# Nanobody substitutions against a bacterial DUF309 protein

The target is a bacterial protein containing DUF309.

Target sequence: MNEQKHAEFLEEFIECLNSKRYYDAHEALEHIWFPRRFEDSDEIRLLKGFINASVSFELEMKGREESSKKVWKNYIKYRQLLYKVDSPHLNMYHSIARYIDSVKI

Starting nanobody, numbered sequentially along the chain: QVQLQESGGGLVQAGGSLRLSCAASERGVFTGDAGWYRQAPGKEREFVATIFGDGTTYYADSVKGRFTISRDNAKNTVYLQMNSLKPEDTAVYYCAALHDEGGLERGYWGQGTQVTVSS

In silico complex, binder last:
């Protein structure tokens, strides 16, 4: 996947979050994460964190609070990688994290 | 640190069979997703087979019906049975695992084992 397509999926993720389409949001990032899931990469793990955040929001909307809290804890763990990742997309990751944090509570 | 080690590669004539093994240095590594990939000289690494955490399997079209992925969690090992081998199967074969480490999924790769299929 080239950097242009990578950025397009990140933009799609953001748009879906803004529209509260959390299932669609996680699918957008799955296009990046799933093919690369075996990589030992902080960037790929950070994307899993963002996926977990969108799943947490979807579960909360469906009234599944226990599952939502479990997945949110995973986001909090993965989010720590934001300060280690070296990527041309780093500014977008910071924006995504700020947005996700603002939505919770 | 989790380490994966492949074995069972070698030289085999076309139409022959080989069984690759991938052993993990720690228990529980193969309870999640695992897979086999291969890389021929001058080519990109390509997908061969995966076994998901729930035990379902998926194969590249080029190997369907000839290759079988399986796992034995008691032996902490994933296998690739390769039958009806063709010269086009010649490559270095790598195993991979996605291991859940305290709620974080982390990917691991083996060192690779050479498979050479002569005509």
């Amino acid at each position: 996947m080239n950097e242009q397509k990578h950025a397009e999926f990140l933009e799609e993720f953001i748009e879906c979050l803004n529209s509260k389409r959390y299932y669609d949001a996680h699918e957008a990032l799955e296009h990046i994460w799933f093919p690369r899931r075996f990589e030992d990469s902080d960037e790929i793990r950070l994307l899993k964190g963002f996926i977990n955040a969108s799943v947490s929001f979807e579960l909360e909307m469906k009234g599944r609070e226990e599952s939502s809290k479990k997945v949110w804890k995973n986001y909090i763990k993965y989010r720590q990688l934001l300060y280690k990742v070296d990527s041309p997309h780093l500014n977008m990751y910071h924006s995504i994290a700020r947005y996700i944090d603002s939505v919770k509570i | 640190q989790v380490q994966l080690q492949e074995s069972g590669g070698g030289l085999v004539q076309a139409g022959g069979s080989l069984r690759l093994s991938c052993a993990a240095s720690e228990r529980g590594v193969f309870t999640g997703d695992a897979g086999w990939y291969r890389q021929a000289p001058g080519k990109e690494r390509e997908f061969v087979a995966t076994i998901f955490g729930d035990g379902t399997t998926y194969y590249a079209d080029s190997v369907k019906g000839r290759f079988t992925i399986s796992r034995d969690n008691a032996k902490n090992t994933v296998y690739l049975q390769m039958n009806s081998l063709k010269p086009e199967d010649t490559a270095v074969y790598y195993c991979a695992a996605l291991h859940d480490e305290g709620g974080l999924e982390r990917g691991y790769w083996g060192q690779g084992t050479q498979v050479t299929v002569s005509s």

All structures and changes in binding described here are a model's predictions, and none has been measured.

## Round 1: L98→E

What happens when the binder's CDR3 leucine at 98 becomes glutamate? Predicted binding is reduced. L98 rests against target W33, R37 and F38, whereas the variant cannot be placed reliably. A charge is probably costly beside these aromatic rings, even with an arginine nearby. The starting sequence remains the working design.

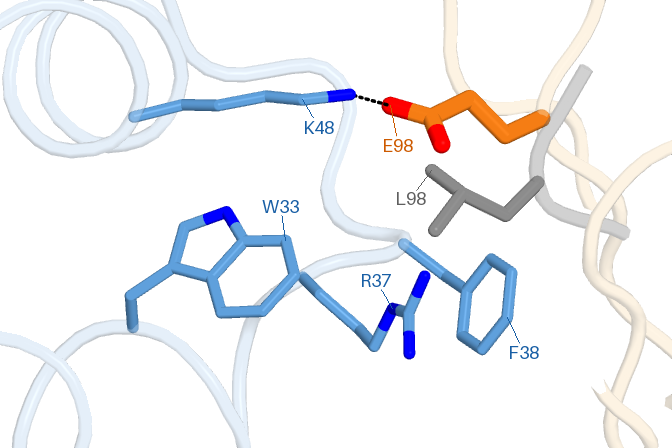
L98→E beside target W33, R37, F38 and K48, with the old side chain gray, the new one orange and target residues blue. Dashes in these pictures mark polar contacts in a single prediction; the text counts only contacts that most of the models share.

## Round 2: E105→M/R106→E

How does CDR3 fare with one charge removed and the next reversed? The result is a predicted loss, and neither substitution is kept. Binder E105 forms a salt bridge with target K48 and a backbone hydrogen bond to Y78, while binder R106 pairs with target D40, close to the positive R45. The variant's position is uncertain, and the loss cannot be assigned to either change.

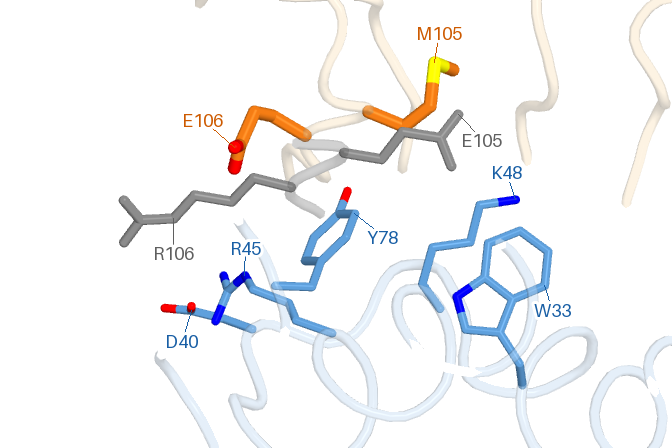
E105→M/R106→E with target W33, D40, R45, K48 and Y78.

## Round 3: A97→K

Can lysine replace the alanine at CDR3 position 97? Predicted affinity decreases sharply, so alanine stays. A97 only grazes target F38, and with lysine no dependable complex emerges. So slight a contact explains little, though a long side chain may disturb the base of the loop.

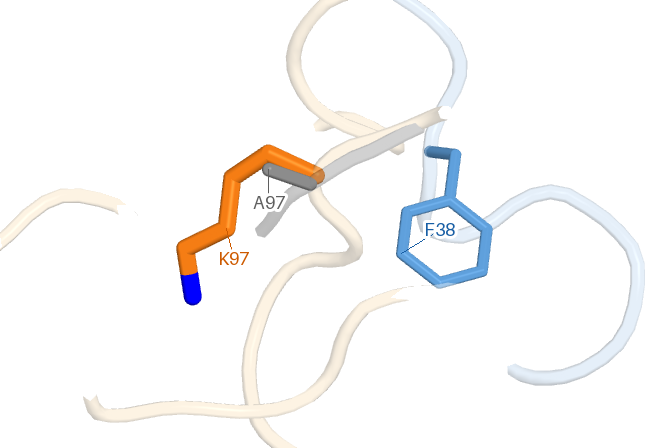
A97→K near target F38, with the variant laid onto the earlier design's pose.

## Round 4: A96→I

What does isoleucine do one position earlier in CDR3? It brings a large predicted loss and is dropped. Binder A96 sits directly against target F38, and the variant has no well-defined binding position. Alanine's small methyl group probably leaves room for the ring that a branched side chain would take away.

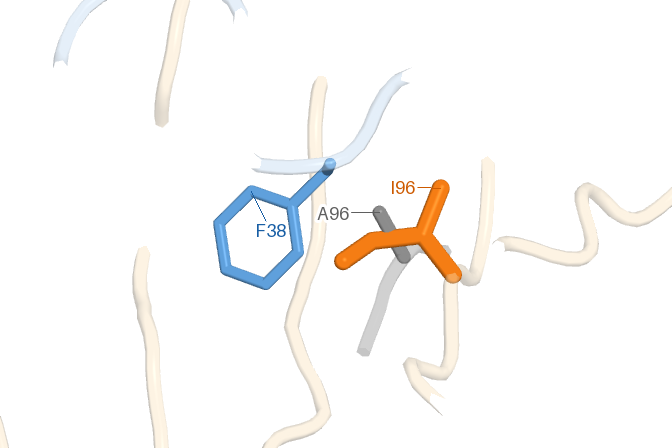
A96→I beside target F38.

## Round 5: F52→W/A97→W

What follows from placing tryptophan in both CDR2 and CDR3? Predicted binding is reduced, and the working design stands. Binder F52 lies against target F34, and binder A97 brushes target F38, but the variant's contacts are uncertain. Added bulk could be the trouble at either site or both.

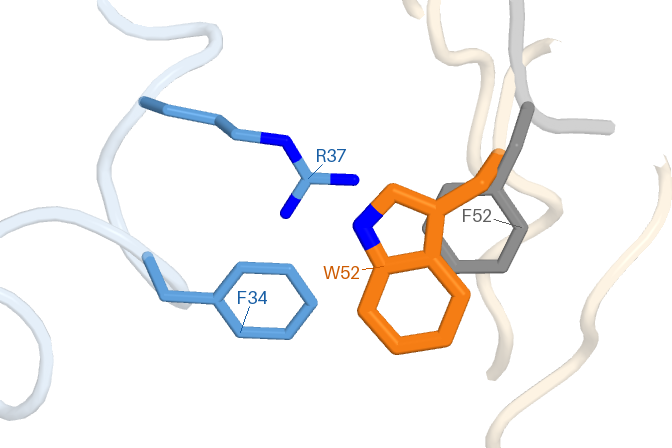
F52→W with target F34 and R37.

## Round 6: L104→I

Does moving a side-chain branch at CDR3 position 104 matter? Predicted affinity increases greatly, and I104 enters the working design. Leucine lies against target K77 and Y78, and isoleucine keeps those contacts while also reaching target R45. Elsewhere, binder R106 loses its salt bridge to target D40. Since the isomers are similarly hydrophobic, the gain likely comes from a shape better suited to this helical surface.

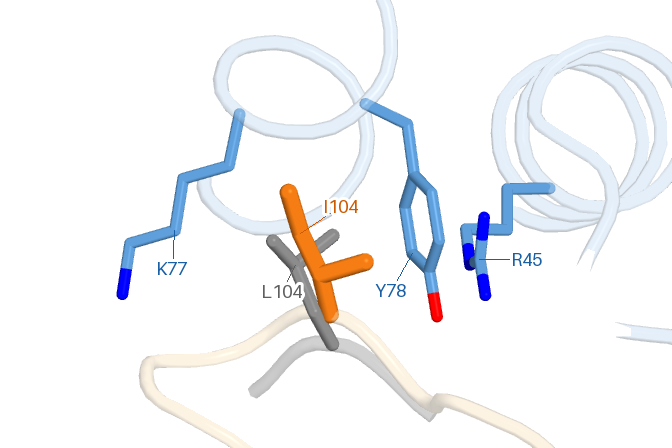
L104→I among target R45, K77 and Y78.

## Round 7: D54→S/E105→L

What if CDR2 and CDR3 each give up an acidic residue? The pair gives a predicted loss and is set aside. Binder position 54 has no lasting target contact as either aspartate or serine. At 105, leucine trades the salt bridge with target K48 for packing against W33, keeping the backbone hydrogen bond to Y78. That trade may be unfavorable here, but an indirect effect of D54→S is also possible.

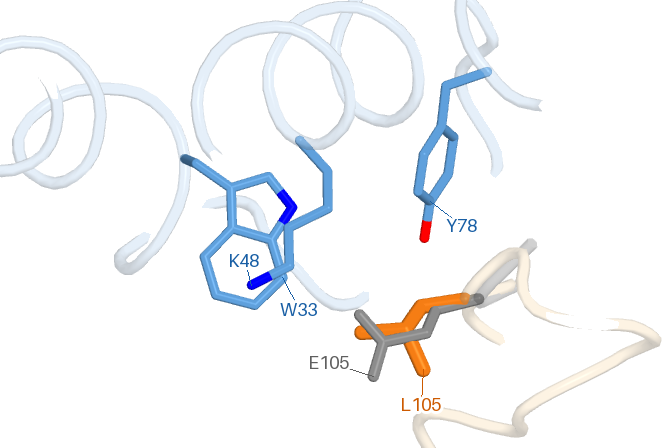
E105→L with target W33, K48 and Y78.

## Round 8: Y108→L

Can leucine stand in for the tyrosine at the end of CDR3? Predicted binding is greatly reduced, so Y108 remains. Both residues only skim target F38. Elsewhere, binder G103 gains a backbone hydrogen bond to target Y78, and binder R106 stops packing against target R45. These shifts suggest that tyrosine supports the loop's shape, since its direct contact does not explain the loss.

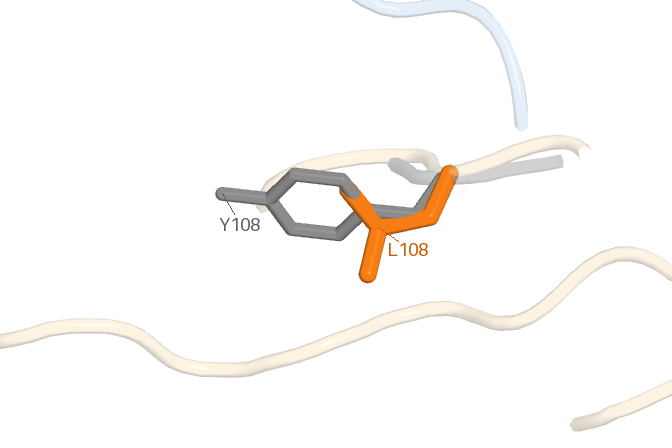
Y108→L, with no target residue close enough to be drawn.

## Round 9: L98→Y

How does an aromatic ring fare at binder position 98? A large predicted loss follows, and leucine is retained. Its contacts with target W33, R37 and F38 give way to a complex too uncertain to interpret. Tyrosine can pack well with aromatic neighbors, but may be too long and rigid for this space.

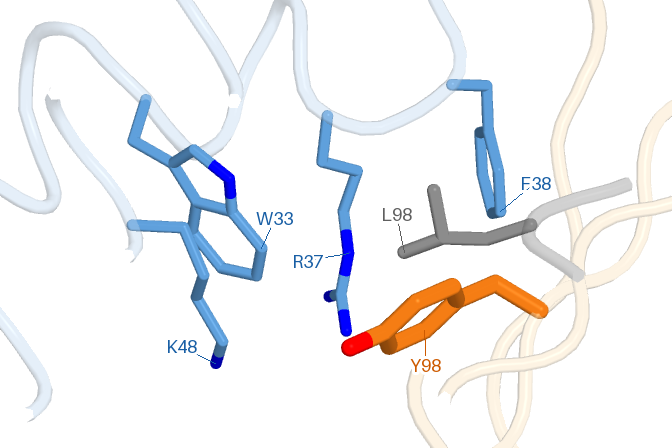
L98→Y with target W33, R37, F38 and K48.

## Round 10: E105→N/Y108→F

What comes of a neutral amide at binder position 105 and a ring without its hydroxyl at 108? Predicted affinity decreases steeply, and both are discarded. N105 lacks the salt bridge to target K48, though it makes backbone hydrogen bonds to R45 and Y78. Binder F108, like tyrosine, hardly meets target F38. Either the change at 105 or the missing hydroxyl could be responsible.

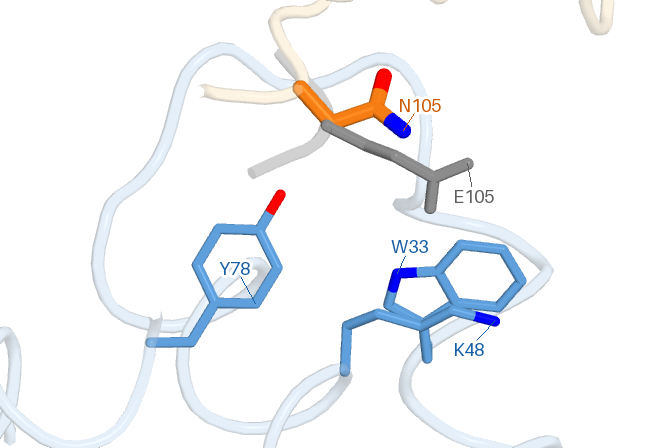
E105→N with target W33, K48 and Y78.

## Round 11: D33→S

What does serine do in place of this CDR1 aspartate? Predicted binding is reduced, so D33 is kept. Aspartate forms a salt bridge with target R37 and leans on F38. With serine the nanobody sits differently, and S33 hydrogen-bonds to target E30 and touches F34. The charge pair probably helps set the binder's orientation.

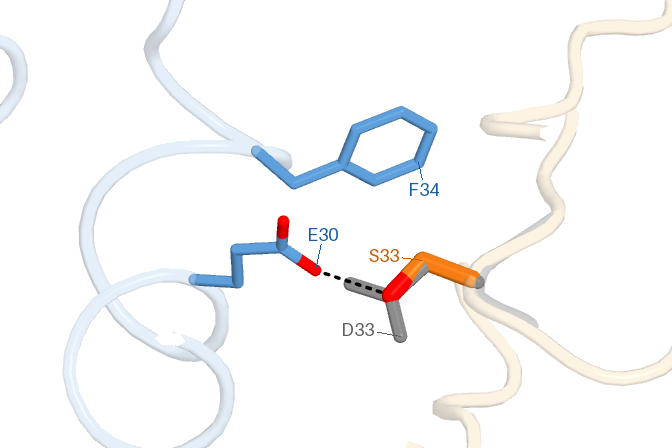
D33→S near target E30 and F34, with the old binder laid onto the new pose.

## Round 12: R106→K

How does lysine compare with arginine at CDR3 position 106? It produces a large predicted loss and is not adopted. R106 lies against target R45 despite their like charges, while the lysine variant has no reliable placement. Arginine's flat end group may offset the repulsion through packing in a way that lysine's cannot.

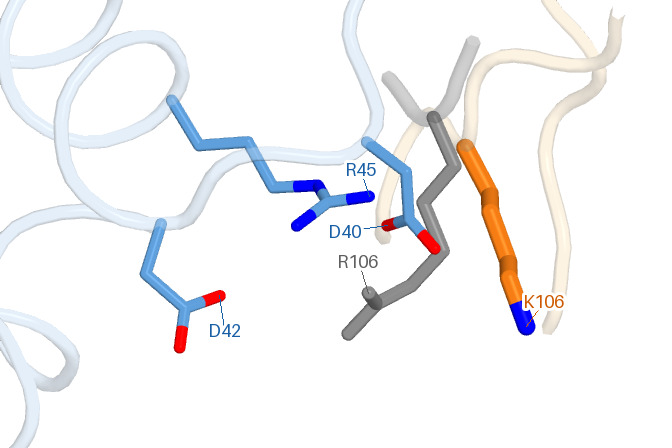
R106→K with target D40, D42 and R45.

## Round 13: L98→H

Does histidine's smaller ring suit binder position 98? Predicted affinity decreases markedly, leaving the working design as it is. No trustworthy arrangement replaces leucine's fit against target W33, R37 and F38. A flat, polar ring seems a poor match for a site that accommodates an aliphatic side chain.

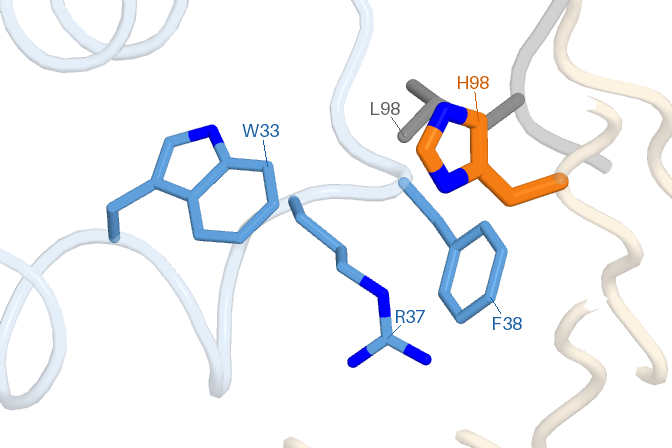
L98→H with target W33, R37 and F38.

## Round 14: F52→L/L98→I

What about leucine at CDR2 position 52 together with isoleucine at CDR3 position 98? Predicted binding is strongly reduced, and the pair is not carried forward. Binder L52 still meets target F34, as phenylalanine does. Binder I98 keeps target F38 but loses W33 and R37, which makes it the likelier cause, although this round alone cannot separate the substitutions. Binder R106 also exchanges its packing against target R45 for a salt bridge with D40.

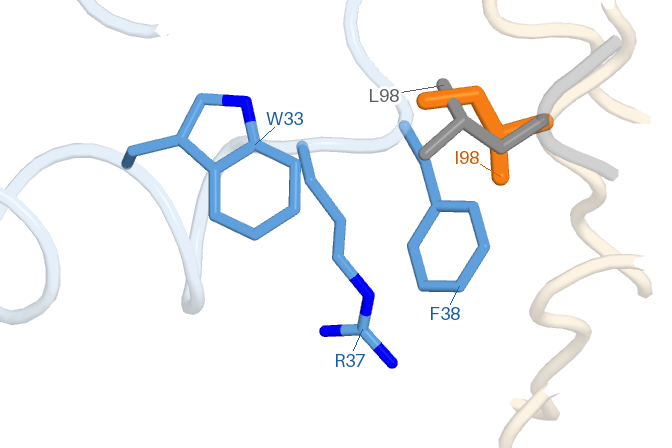
L98→I with target W33, R37 and F38.

## Round 15: L98→T

How does threonine perform at binder position 98? The outcome is a large predicted loss, and L98 stays. The variant cannot be positioned with any certainty. Shorter and more polar than leucine, threonine probably cannot span target W33, R37 and F38.

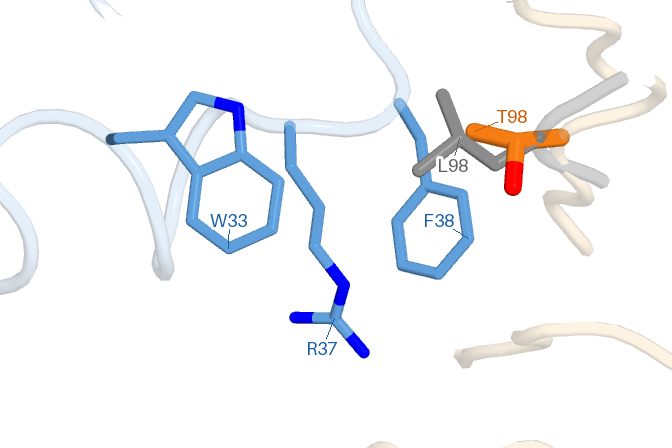
L98→T with target W33, R37 and F38.

## Round 16: F52→L

What does leucine at CDR2 position 52 do by itself? Predicted binding is improved, and L52 joins I104 in the working design. Old and new side chains both rest against target F34, so the contacts do not explain the gain. The result does point to L98→I as the source of the loss in round 14.

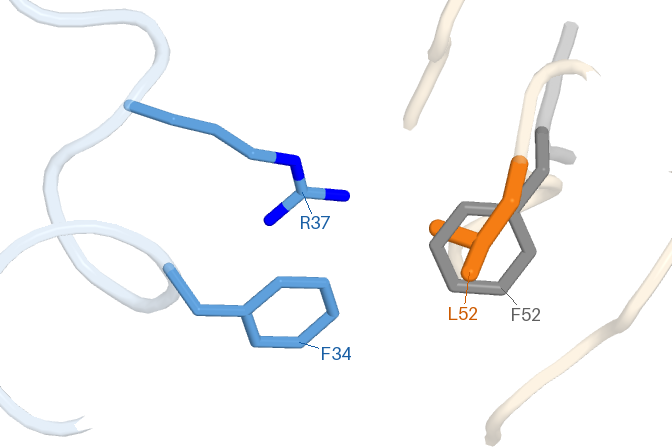
F52→L with target F34 and R37.

## Round 17: E105→L/R106→N

What happens when these neighboring CDR3 residues both become neutral? There is a predicted gain, and the working design takes both substitutions. Binder L105 gives up the salt bridge to target K48 but packs against that lysine and W33, preserving the backbone hydrogen bond to Y78. Binder N106 replaces a positive charge near target R45 with a hydrogen bond to it, plausibly relieving repulsion. E105→L also appears in the predicted loss of round 7, and neither substitution is tested alone, so the credit belongs to the pair.

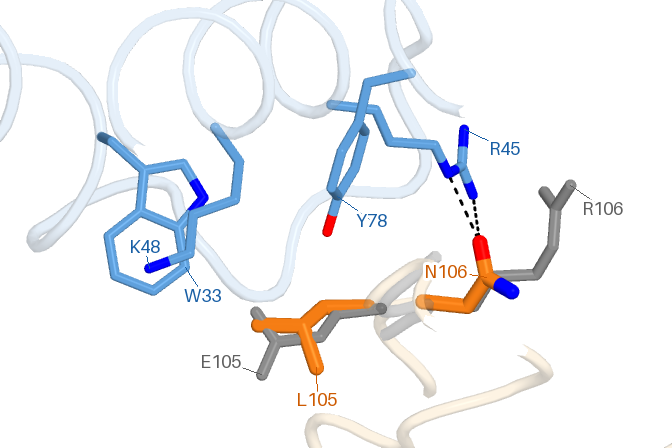
E105→L/R106→N with target W33, R45, K48 and Y78.

## Round 18: G107→E

Can glutamate take the place of the glycine at CDR3 position 107? Predicted affinity decreases greatly, so glycine remains. G107 makes only glancing contact with target F38 and E39, and the variant has no clear binding position. Glutamate may crowd this target loop, repel its acidic E39 and D40, or restrict the binder's backbone.

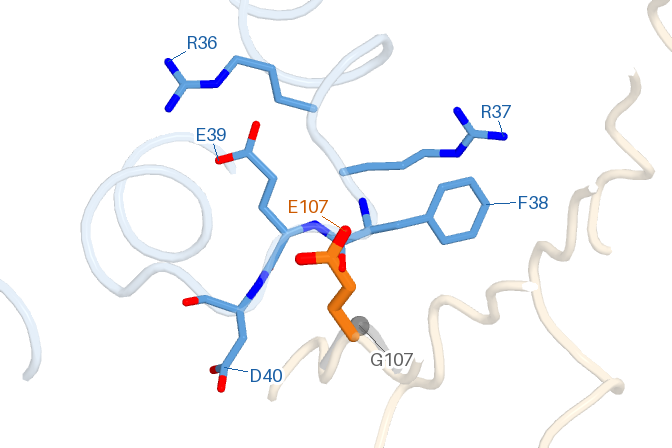
G107→E near target R36, R37, F38, E39 and D40, with the variant laid onto the earlier design's pose.

## What this target wants from a binder

The best design overall comes from round 17 and carries F52→L/L104→I/E105→L/R106→N. It shows a large predicted gain over the start, and its interface is modelled with confidence.

Final sequence: QVQLQESGGGLVQAGGSLRLSCAASERGVFTGDAGWYRQAPGKEREFVATILGDGTTYYADSVKGRFTISRDNAKNTVYLQMNSLKPEDTAVYYCAALHDEGGILNGYWGQGTQVTVSS

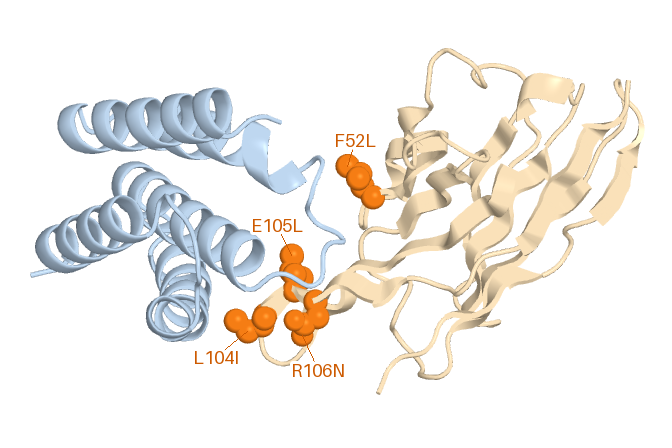
The whole final complex, with the target pale blue, the binder pale orange and side chains that differ from the start as orange spheres.

The modelled interface centers on the target's loop residue F38, surrounded by binder D33, A96 and L98 and the framework residues Y37 and W109. W109 also hydrogen-bonds to the backbone of F38. Here the predictions favor a small alanine at 96 and specifically leucine at 98, which also reaches target W33 and R37. They favor an acidic residue at binder position 33 to pair with target R37, which binder T50 also engages through a hydrogen bond. Against target F34, leucine is preferred to phenylalanine at binder position 52.

Along the target's helices, the predictions favor binder I104 against target K77 and Y78. They also favor the combination of a hydrophobic L105 against target W33 and K48 with a neutral, polar N106 bonded to target R45. Backbone hydrogen bonds join binder G102 to target K77 and binder L105 to target Y78.

In the binder, the predictions argue against bulk at 96 or 97, acidic, aromatic or β-branched residues at 98, serine at 33 and lysine at 106. They also favor keeping G107 and Y108, where single substitutions bring large predicted losses even though these residues scarcely contact the target.